# Fitting a minibinder to phosphoribosylglycinamide formyltransferase

The surface this binder covers is a set of strands bordered by loops, with aromatic, aliphatic and charged side chains on display. It belongs to phosphoribosylglycinamide formyltransferase from Bacillales, and the sequence here may be one domain of that protein.

Target sequence: MENMFENDSDVILEKLRAICLALPEAVELIDGFGHNTFKVNGKSFVISGESDKGFRLSFKSDRKTQEFLLHNDYFFRTPYIGQHGWVSIQNPAGEQWDELTGLIQEAYLRAAPKRLVKQWMESREKE

The binder has 65 residues and meets the target through three helices and their connecting loops.

Starting design: NLEEFSEEKKQELLERLREMSPEFKDEEELLAHAGMIGDYSAAIINAAVAQLRATGELEKILAQQ

The predicted pose of the binder on its target:
């Protein structure tokens, strides 16, 4: 068996879990469509899953940041909800993960209640 | 061909939504999850949700009742 040849989707999902589940009170759910969904306070900030072109990772941003990100060919507007600032990437790899970590954290902060945003900001001040 | 496929996709989405446990907090969450992987166009999603609203079924699918 190919342990070193693990499905790229499994590797991507494990990295995604490491980022998302480190955030206060973030949880993972499988939605009714089979998507690996990451939520805080009942709001989705990352939705991911298999597509016909590989593993898709989608995160909520804002329109200004989205416009900037779309200068990169590997980002695209999430279908339908892209008008609300969502951005997608297919099969993220390599150095993209450093960028994605920051973007996912911003997505979390957009979804999180004020209490958790304050908690996050205070933890950054200590460090 | 495309329009026939689009109608079939709408009916497929309706069937999936009717069979799901109520899990979406509101319509915005439903729309986000239905559109995420690109299997359904915005036109298909809008048509399916509009039909659920017209028949009174939308509230049954949302988690909050």
């Amino acid at each position: 068996m190919e342990n070193m040849f693990e499905n790229d989707s499994d590797v991507i999902l494990e990295k995604l879990r490491a980022i998302c589940l480190a955030l206060p009170e973030a949880v993972e759910l499988i939605d009714g469509f089979g998507h690996n969904t990451f939520k805080v306070n009942g709001k989705s900030f990352v939705i991911s899953g298999e597509s016909d072109k590989g593993f898709r990772l989608s995160f909520k941003s804002d329109r200004k940041t989205q416009e900037f990100l779309l200068h990169n060919d590997y980002f695209f507007r999430t279908p339908y909800i892209g008008q609300h600032g969502w951005v997608s990437i297919q099969n993220p790899a390599g150095e993209q993960w450093d960028e994605l970590t920051g973007l996912i954290q911003e997505a979390y902060l957009r979804a999180a209640p004020k209490r958790l945003v304050k908690q996050w900001m205070e933890s950054r001040e200590k460090e | 061909n495309l329009e026939e496929f689009s109608e079939e996709k709408k009916q497929e989405l309706l069937e999936r939504l009717r069979e799901m446990s109520p899990e979406f907090k509101d319509e915005e969450e439903l729309l986000a999850h239905a559109g995420m992987i690109g299997d359904y166009s915005a036109a298909i999603i809008n048509a399916a949700v509009a039909q659920l609203r017209a028949t009174g079924e939308l509230e049954k699918i949302l988690a909050q009742q």

All structures and outcomes below are predictions from a structural model, plausible but untested by experiment. Each round mutates the working design, meaning the best binder so far, and is compared with it. Residues belong to the binder unless marked as the target's.

## The central strands and their edges

Q: Round 1 makes K25A+E29D+M36A+N46D. K25 grazes target K43, E29 hydrogen-bonds to target S44, M36 lies against target I47, S58, T78, I81 and W86, and N46 hydrogen-bonds to target Y80. What happens?

A: The variant is far more likely to bind, by the model, and becomes the working design. D29 keeps its bonds to target S44 and adds a salt bridge to target K39. A25 rests on target K43, which now pairs with binder D26, and D46 still bonds to target Y80. A36 touches target I47, and its backbone bond moves from target R56 to S58. Shorter side chains may let helix 2 seat better, though no single mutation can be credited.

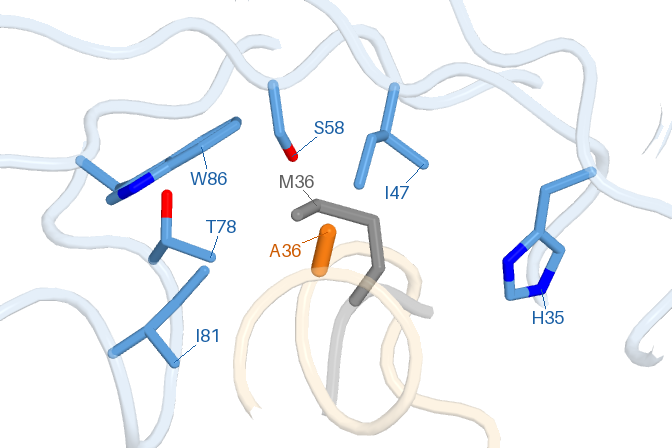
M36A near target I47, S58 and W86, with the old side chain gray, the new one orange and target residues blue. The close-ups each come from a single predicted structure, whose polar contacts are dashed; some don't hold up in repeat predictions, and the text doesn't count them.

Q: In round 2, R16 lies on target F33, A25 on target K43, L31 on target Y80 and I81, and A36 on target I47. What does R16E+A25I+L31H+A36E do?

A: Binding becomes far less likely in the model, which finds no reliable placement, so the working design stays. One possible cause is the cost of burying glutamate's charge against the nonpolar target I47.

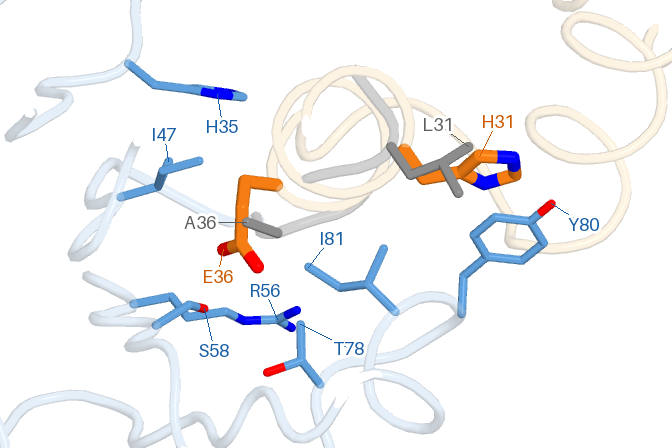
A36E and L31H laid onto the earlier design's pose, near target I47, Y80 and I81.

## The loops bearing target F33 and Y80

Q: Round 3 tries L13W+M20G+H33S+Y40K. All four original residues touch target F33, and H33 also hydrogen-bonds to target D31, K39 and S44. How does it fare?

A: The model rates it far less likely to bind and cannot place it with confidence. Glycine probably uncovers part of target F33, and serine may be too short to reach histidine's partners.

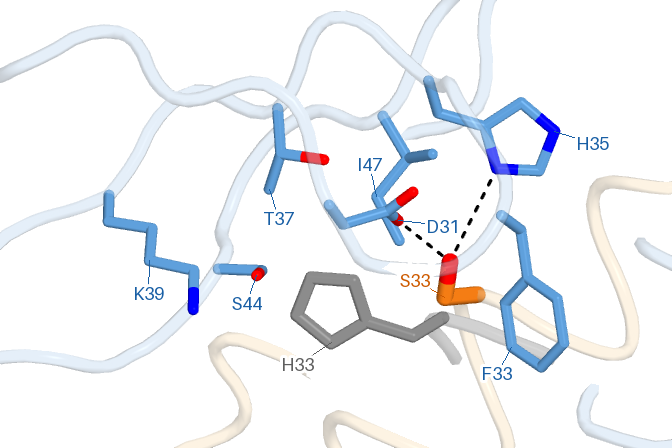
H33S with target D31, F33, K39 and S44.

Q: L17, in helix 1, also rests against target F33. What comes of L17Y alone in round 4?

A: This one mutation makes predicted binding far less likely. No dependable structure emerges, but a rigid ring with a polar hydroxyl plausibly fails to fit where leucine nestles against the target's phenylalanine.

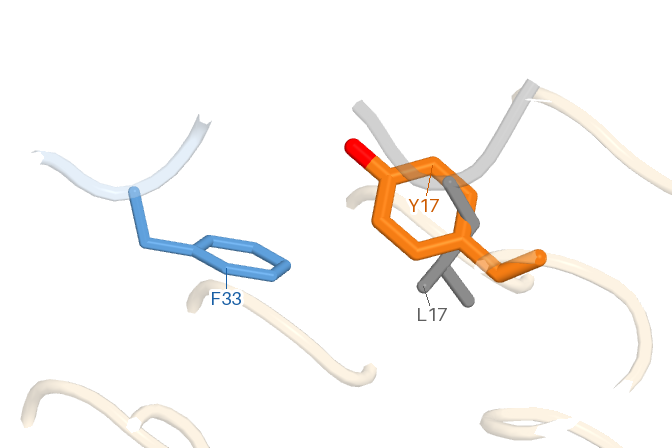
L17Y laid onto the earlier design's pose, beside target F33.

Q: Round 5 brings R16F+A34Y+A42Y+I45M. R16 contacts target F33 and A34 brushes it, while A42 and I45 in helix 3 meet target Y80. What is the result?

A: The design is far less likely to bind, by the model, and its position is uncertain. Tyrosines in place of two alanines may crowd the target's rings, since added aromatic surface helps only where there is room.

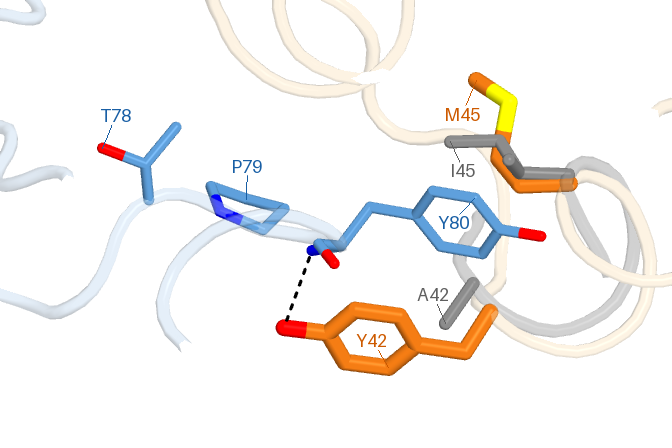
A42Y and I45M with target T78, P79 and Y80.

Q: E23, at the end of helix 1, touches target D31 and hydrogen-bonds to the backbone of target G32. Does E23D matter in round 6?

A: The modelled likelihood of binding is about the same, and the working design keeps E23. The shorter D23 loses those contacts but retains a backbone bond to target K39, suggesting that this side chain contributes little.

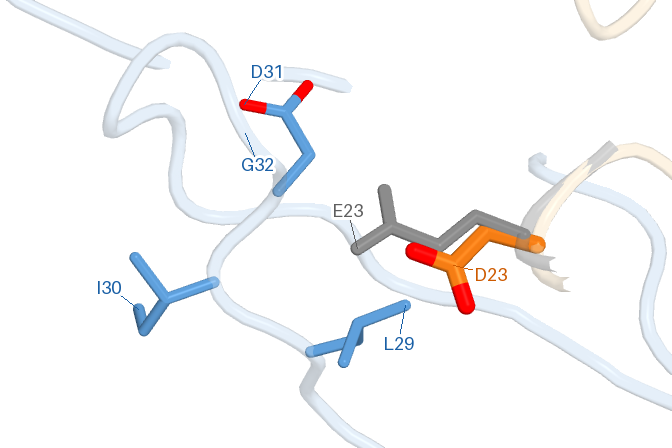
E23D with target L29, D31 and G32.

## Helix 2 and the loop after it

Q: G35, in helix 2, only skims target T78 and P79. What follows from G35A in round 7?

A: By the model, the variant is more likely to bind, and A35 joins the working design. Its methyl group rests on target I81, while E23 loses its bond to target G32. The gain may come from filling a small nonpolar gap and from alanine's greater preference for a helix.

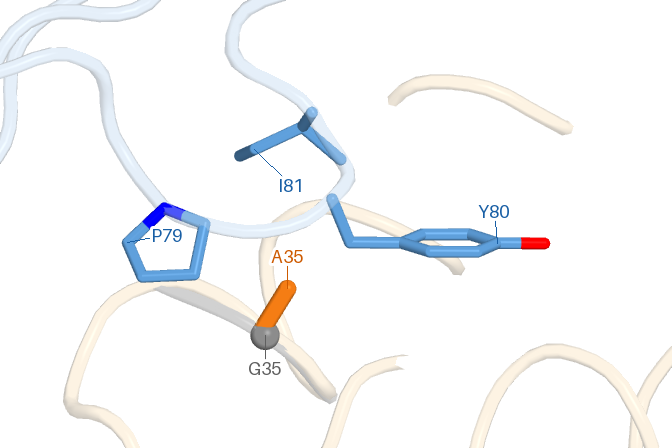
G35A with target P79, Y80 and I81.

Q: Round 8 makes L31Y+H33K+A36D+G38E. L31 lies on target Y80, H33 bonds to target D31, K39 and S44, A36 meets target I47, and G38 grazes target R56. How does the model respond?

A: It finds binding far less likely and settles on no clear arrangement. Lysine at 33 would bring positive charge near target K39, and aspartate at 36 would face a hydrophobic side chain. Either could be responsible.

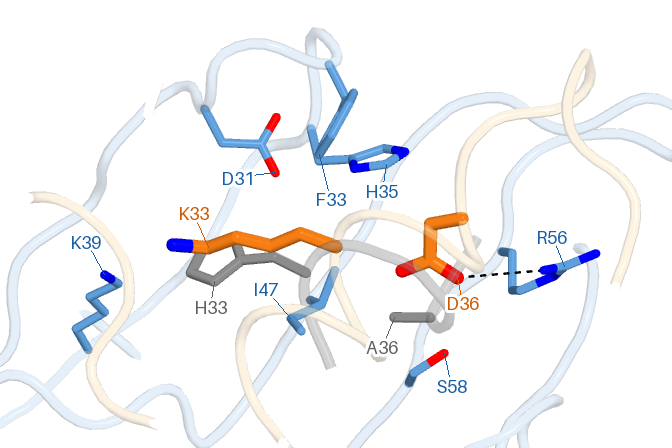
H33K and A36D with target D31, K39, I47 and R56.

Q: I37, in the loop after helix 2, sits among target H35, I47, S48, G49, S51 and R56. What does I37M do in round 9?

A: Predicted binding is less likely, so isoleucine stays. Methionine reaches the same target residues except S51. The contacts explain little here, though a flexible, unbranched chain may fill the site less snugly.

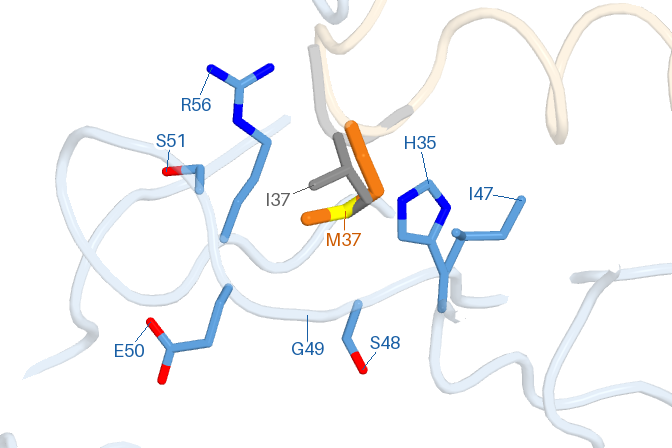
I37M with target H35, I47, S51 and R56.

Q: Round 10 tests E28K+A35E+A36L+Y40R. E28 forms a salt bridge with target K60 and a hydrogen bond with target W86, while A35, A36 and Y40 touch target I81, I47 and F33, respectively. What happens?

A: The variant is far less likely to bind, according to the model, and yields no trustworthy complex. K28 could repel target K60, and the larger residues at 35 and 36 could push helix 2 off the surface.

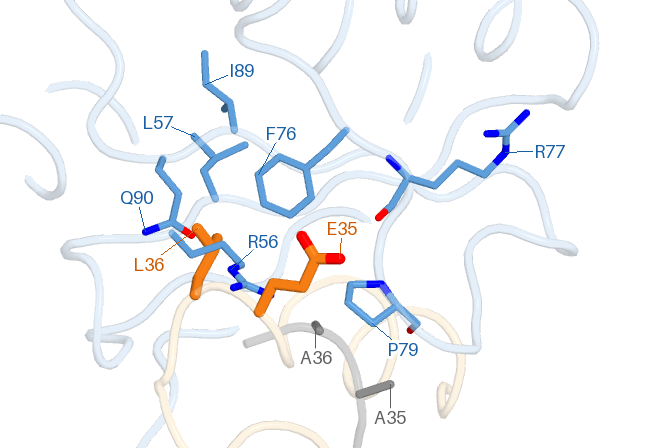
A36L and A35E laid onto the earlier design's pose, with target R56, F76 and P79.

## The polar patch around target K39 and S44

Q: L13 and M20 contact target F33, A25 touches target K43, and H33 bonds to target D31, K39 and S44. Where does L13V+M20L+A25Y+H33Y lead in round 11?

A: It leads to a design the model considers far less likely to bind. Y33 bonds only to target D31, and positions 13, 17, 20 and 33 all lose target F33. Y25 lies on target G42 and K43, but D26's salt bridge and A36's backbone bond disappear. Despite some new contacts elsewhere, the binder seems to shift into a poorer fit, with D39 near the like-charged target D52.

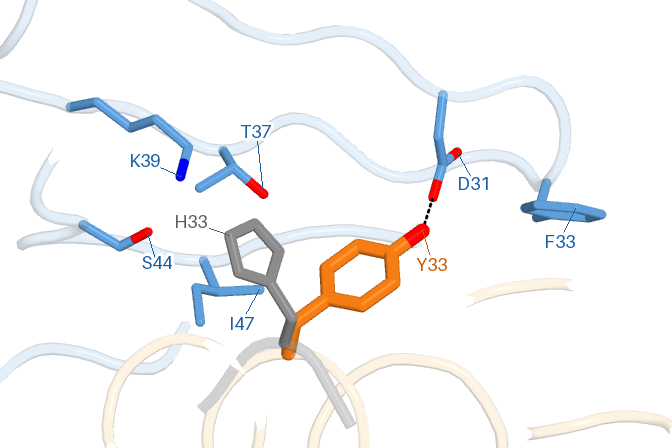
H33Y with target D31, F33, K39 and S44.

Q: Round 12 introduces R16L+D29H+D39L+I45N. R16 bonds to the backbone of target G32, D29 to target K39 and S44, and D39 to target H35, while I45 leans on target Y80. What is the effect?

A: Computed binding is far less likely, with no convincing placement. Histidine at 29 removes the negative charge facing target K39, a plausible cause, although the other mutations may contribute.

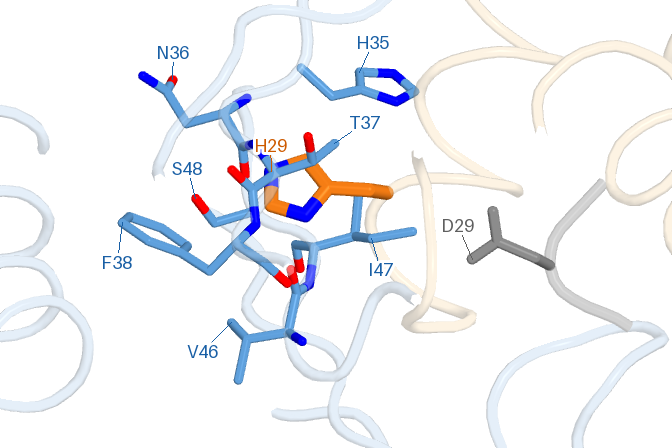
D29H laid onto the earlier design's pose, with target H35, T37 and I47.

Q: Round 13 changes only D29, the helix 2 partner of target K39 and S44. How does D29G fare?

A: The model judges it far less likely to bind and cannot dock it reliably. Glycine has no carboxylate to make the salt bridge or side-chain hydrogen bonds, and it may also loosen the helix. This time the loss traces to position 29 alone.

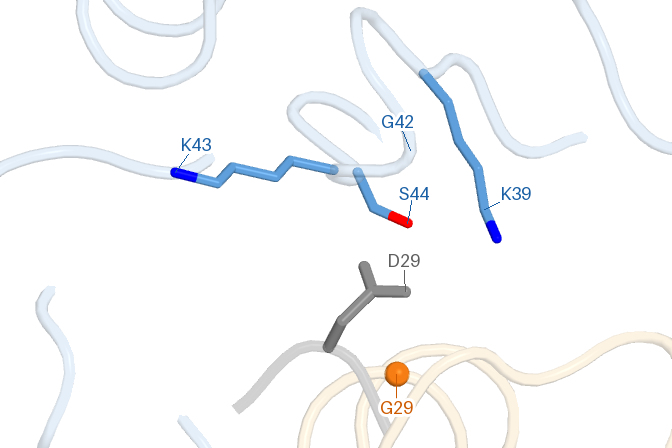
D29G with target K39, K43 and S44.

Q: L31 and A42 both touch target Y80, H33 bonds into the polar patch, and A36 meets target I47. What does round 14 show for L31F+H33R+A36M+A42P?

A: Binding is far less likely, by the model, and the geometry is unresolved. Arginine may repel target K39, and proline may distort helix 3. Methionine at 36 is accommodated in the starting design, so its return is unlikely to be the whole explanation.

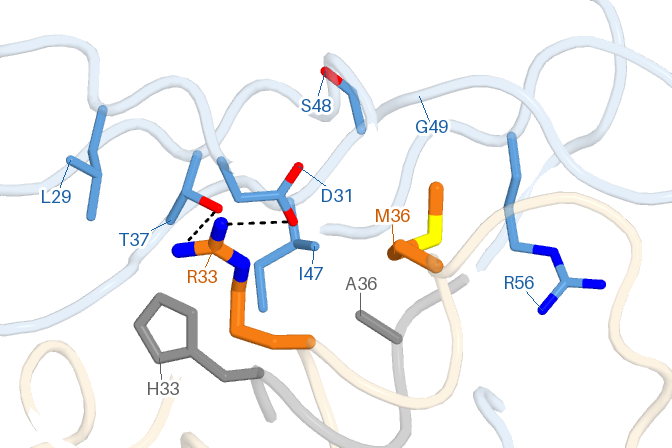
H33R and A36M with target D31, T37, I47 and R56.

## The binder loop beside target H35

Q: Round 15 makes A32L+A34E+I37R+Y40I. A32 rests on target W86, I37 lies between target H35 and R56, and Y40 contacts target F33, which A34 just reaches. What results?

A: The predicted chance of binding falls sharply, and no clear complex forms. Arginine at 37 would put a like charge beside target R56, while leucine at 32 may be too bulky against target W86.

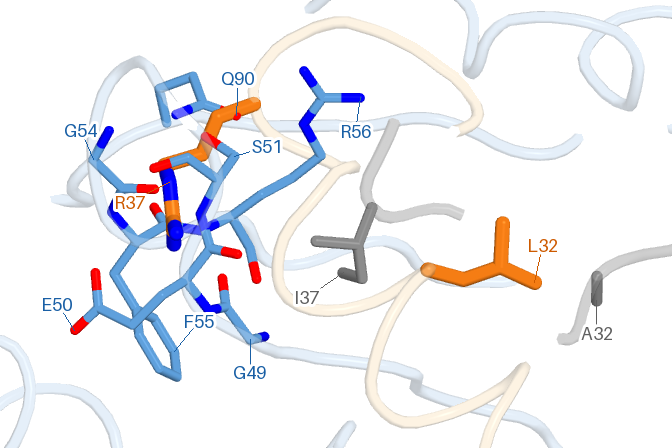
I37R and A32L laid onto the earlier design's pose, with target G49, E50, S51 and R56.

Q: D39 hydrogen-bonds to target H35. What does D39M change in round 16?

A: The variant is about as likely to bind as before, by the model, and D39 is retained. Methionine lies against target F33 and H35, so nonpolar contact may make up for the lost hydrogen bond.

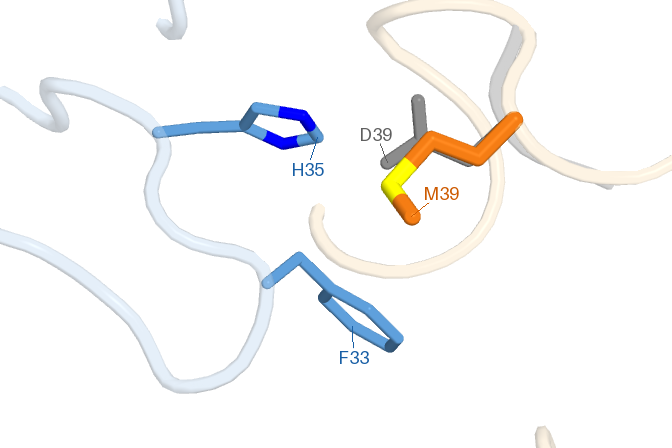
D39M with target F33 and H35.

Q: Round 17 combines K10A+M20Q+I37P+D39M. K10 has no lasting target contact, M20 covers target D31, G32 and F33, and I37 and D39 both meet target H35. How does this set do?

A: It is less likely to bind in the model and is set aside. Q20 touches only target G32. P37 keeps target H35 and bonds through its backbone to target R56, but gives up isoleucine's other packing. A36's backbone bond also switches from target S58 to R56. Since D39M alone is neutral, reduced packing at 20 and 37 is the likelier cause.

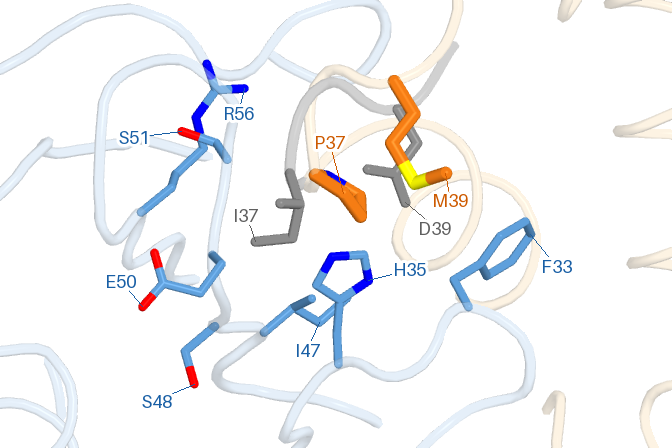
I37P and D39M with target F33, H35, I47 and R56.

Q: Round 18 tries E3D+A35G+I37F+D39A. E3 makes no consistent target contact, A35 touches target I81, I37 spans target H35 to R56, and D39 bonds to target H35. What is the outcome?

A: The model makes this design far less likely to bind and offers no firm placement. A35G undoes the gain of round 7, but earlier designs dock with glycine there, so an oversized phenylalanine at 37 may add to the damage.

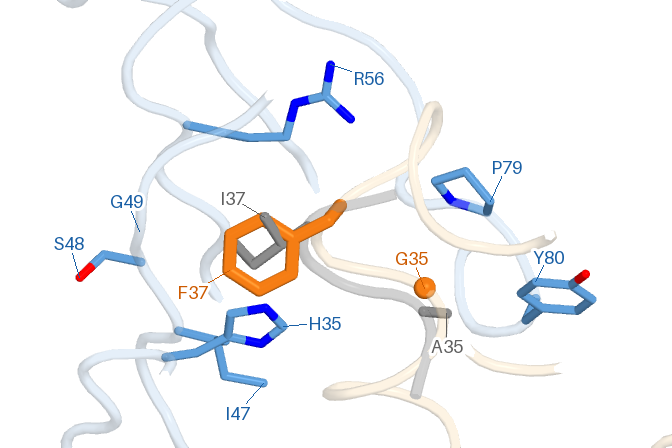
I37F and A35G with target H35, I47, R56 and P79.

## The whole interface

The best design comes from round 7 and carries K25A+E29D+G35A+M36A+N46D. By the model, it is far more likely to bind than the starting design, and its interface is predicted with confidence.

Final design: NLEEFSEEKKQELLERLREMSPEFADEEDLLAHAAAIGDYSAAIIDAAVAQLRATGELEKILAQQ

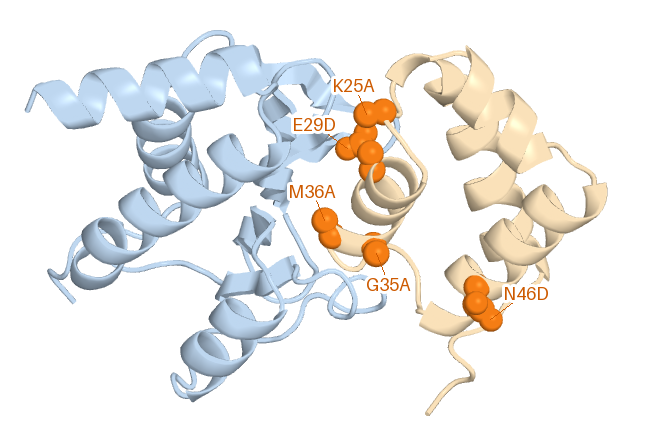
The final complex, with the target pale blue, the binder pale orange and side chains that differ from the start as orange spheres.

The predictions favor acidic residues facing the target's lysines: D26 at target K43, E28 at target K60 and, with the most direct support, D29 at target K39. Beside them, H33 links target D31, K39 and S44. Every replacement of that histidine fares badly, though always in company with other mutations.

The modelled interface also favors closely fitted nonpolar side chains. L13, L17, M20 and Y40 gather around target F33, while L31, A42 and I45 meet target Y80, to which D46 hydrogen-bonds. Helix 2 appears to want small residues at 32, 35 and 36, with only the alanine at 35 tested alone. Position 37 does best with isoleucine, whereas 23 accepts aspartate and 39 accepts methionine.

The predictions argue most directly against tyrosine at 17, glycine at 29 and, less strongly, methionine at 37. The combined mutations further suggest avoiding charge or bulk on the alanine face of helix 2, and positive side chains next to target K39, R56 or K60.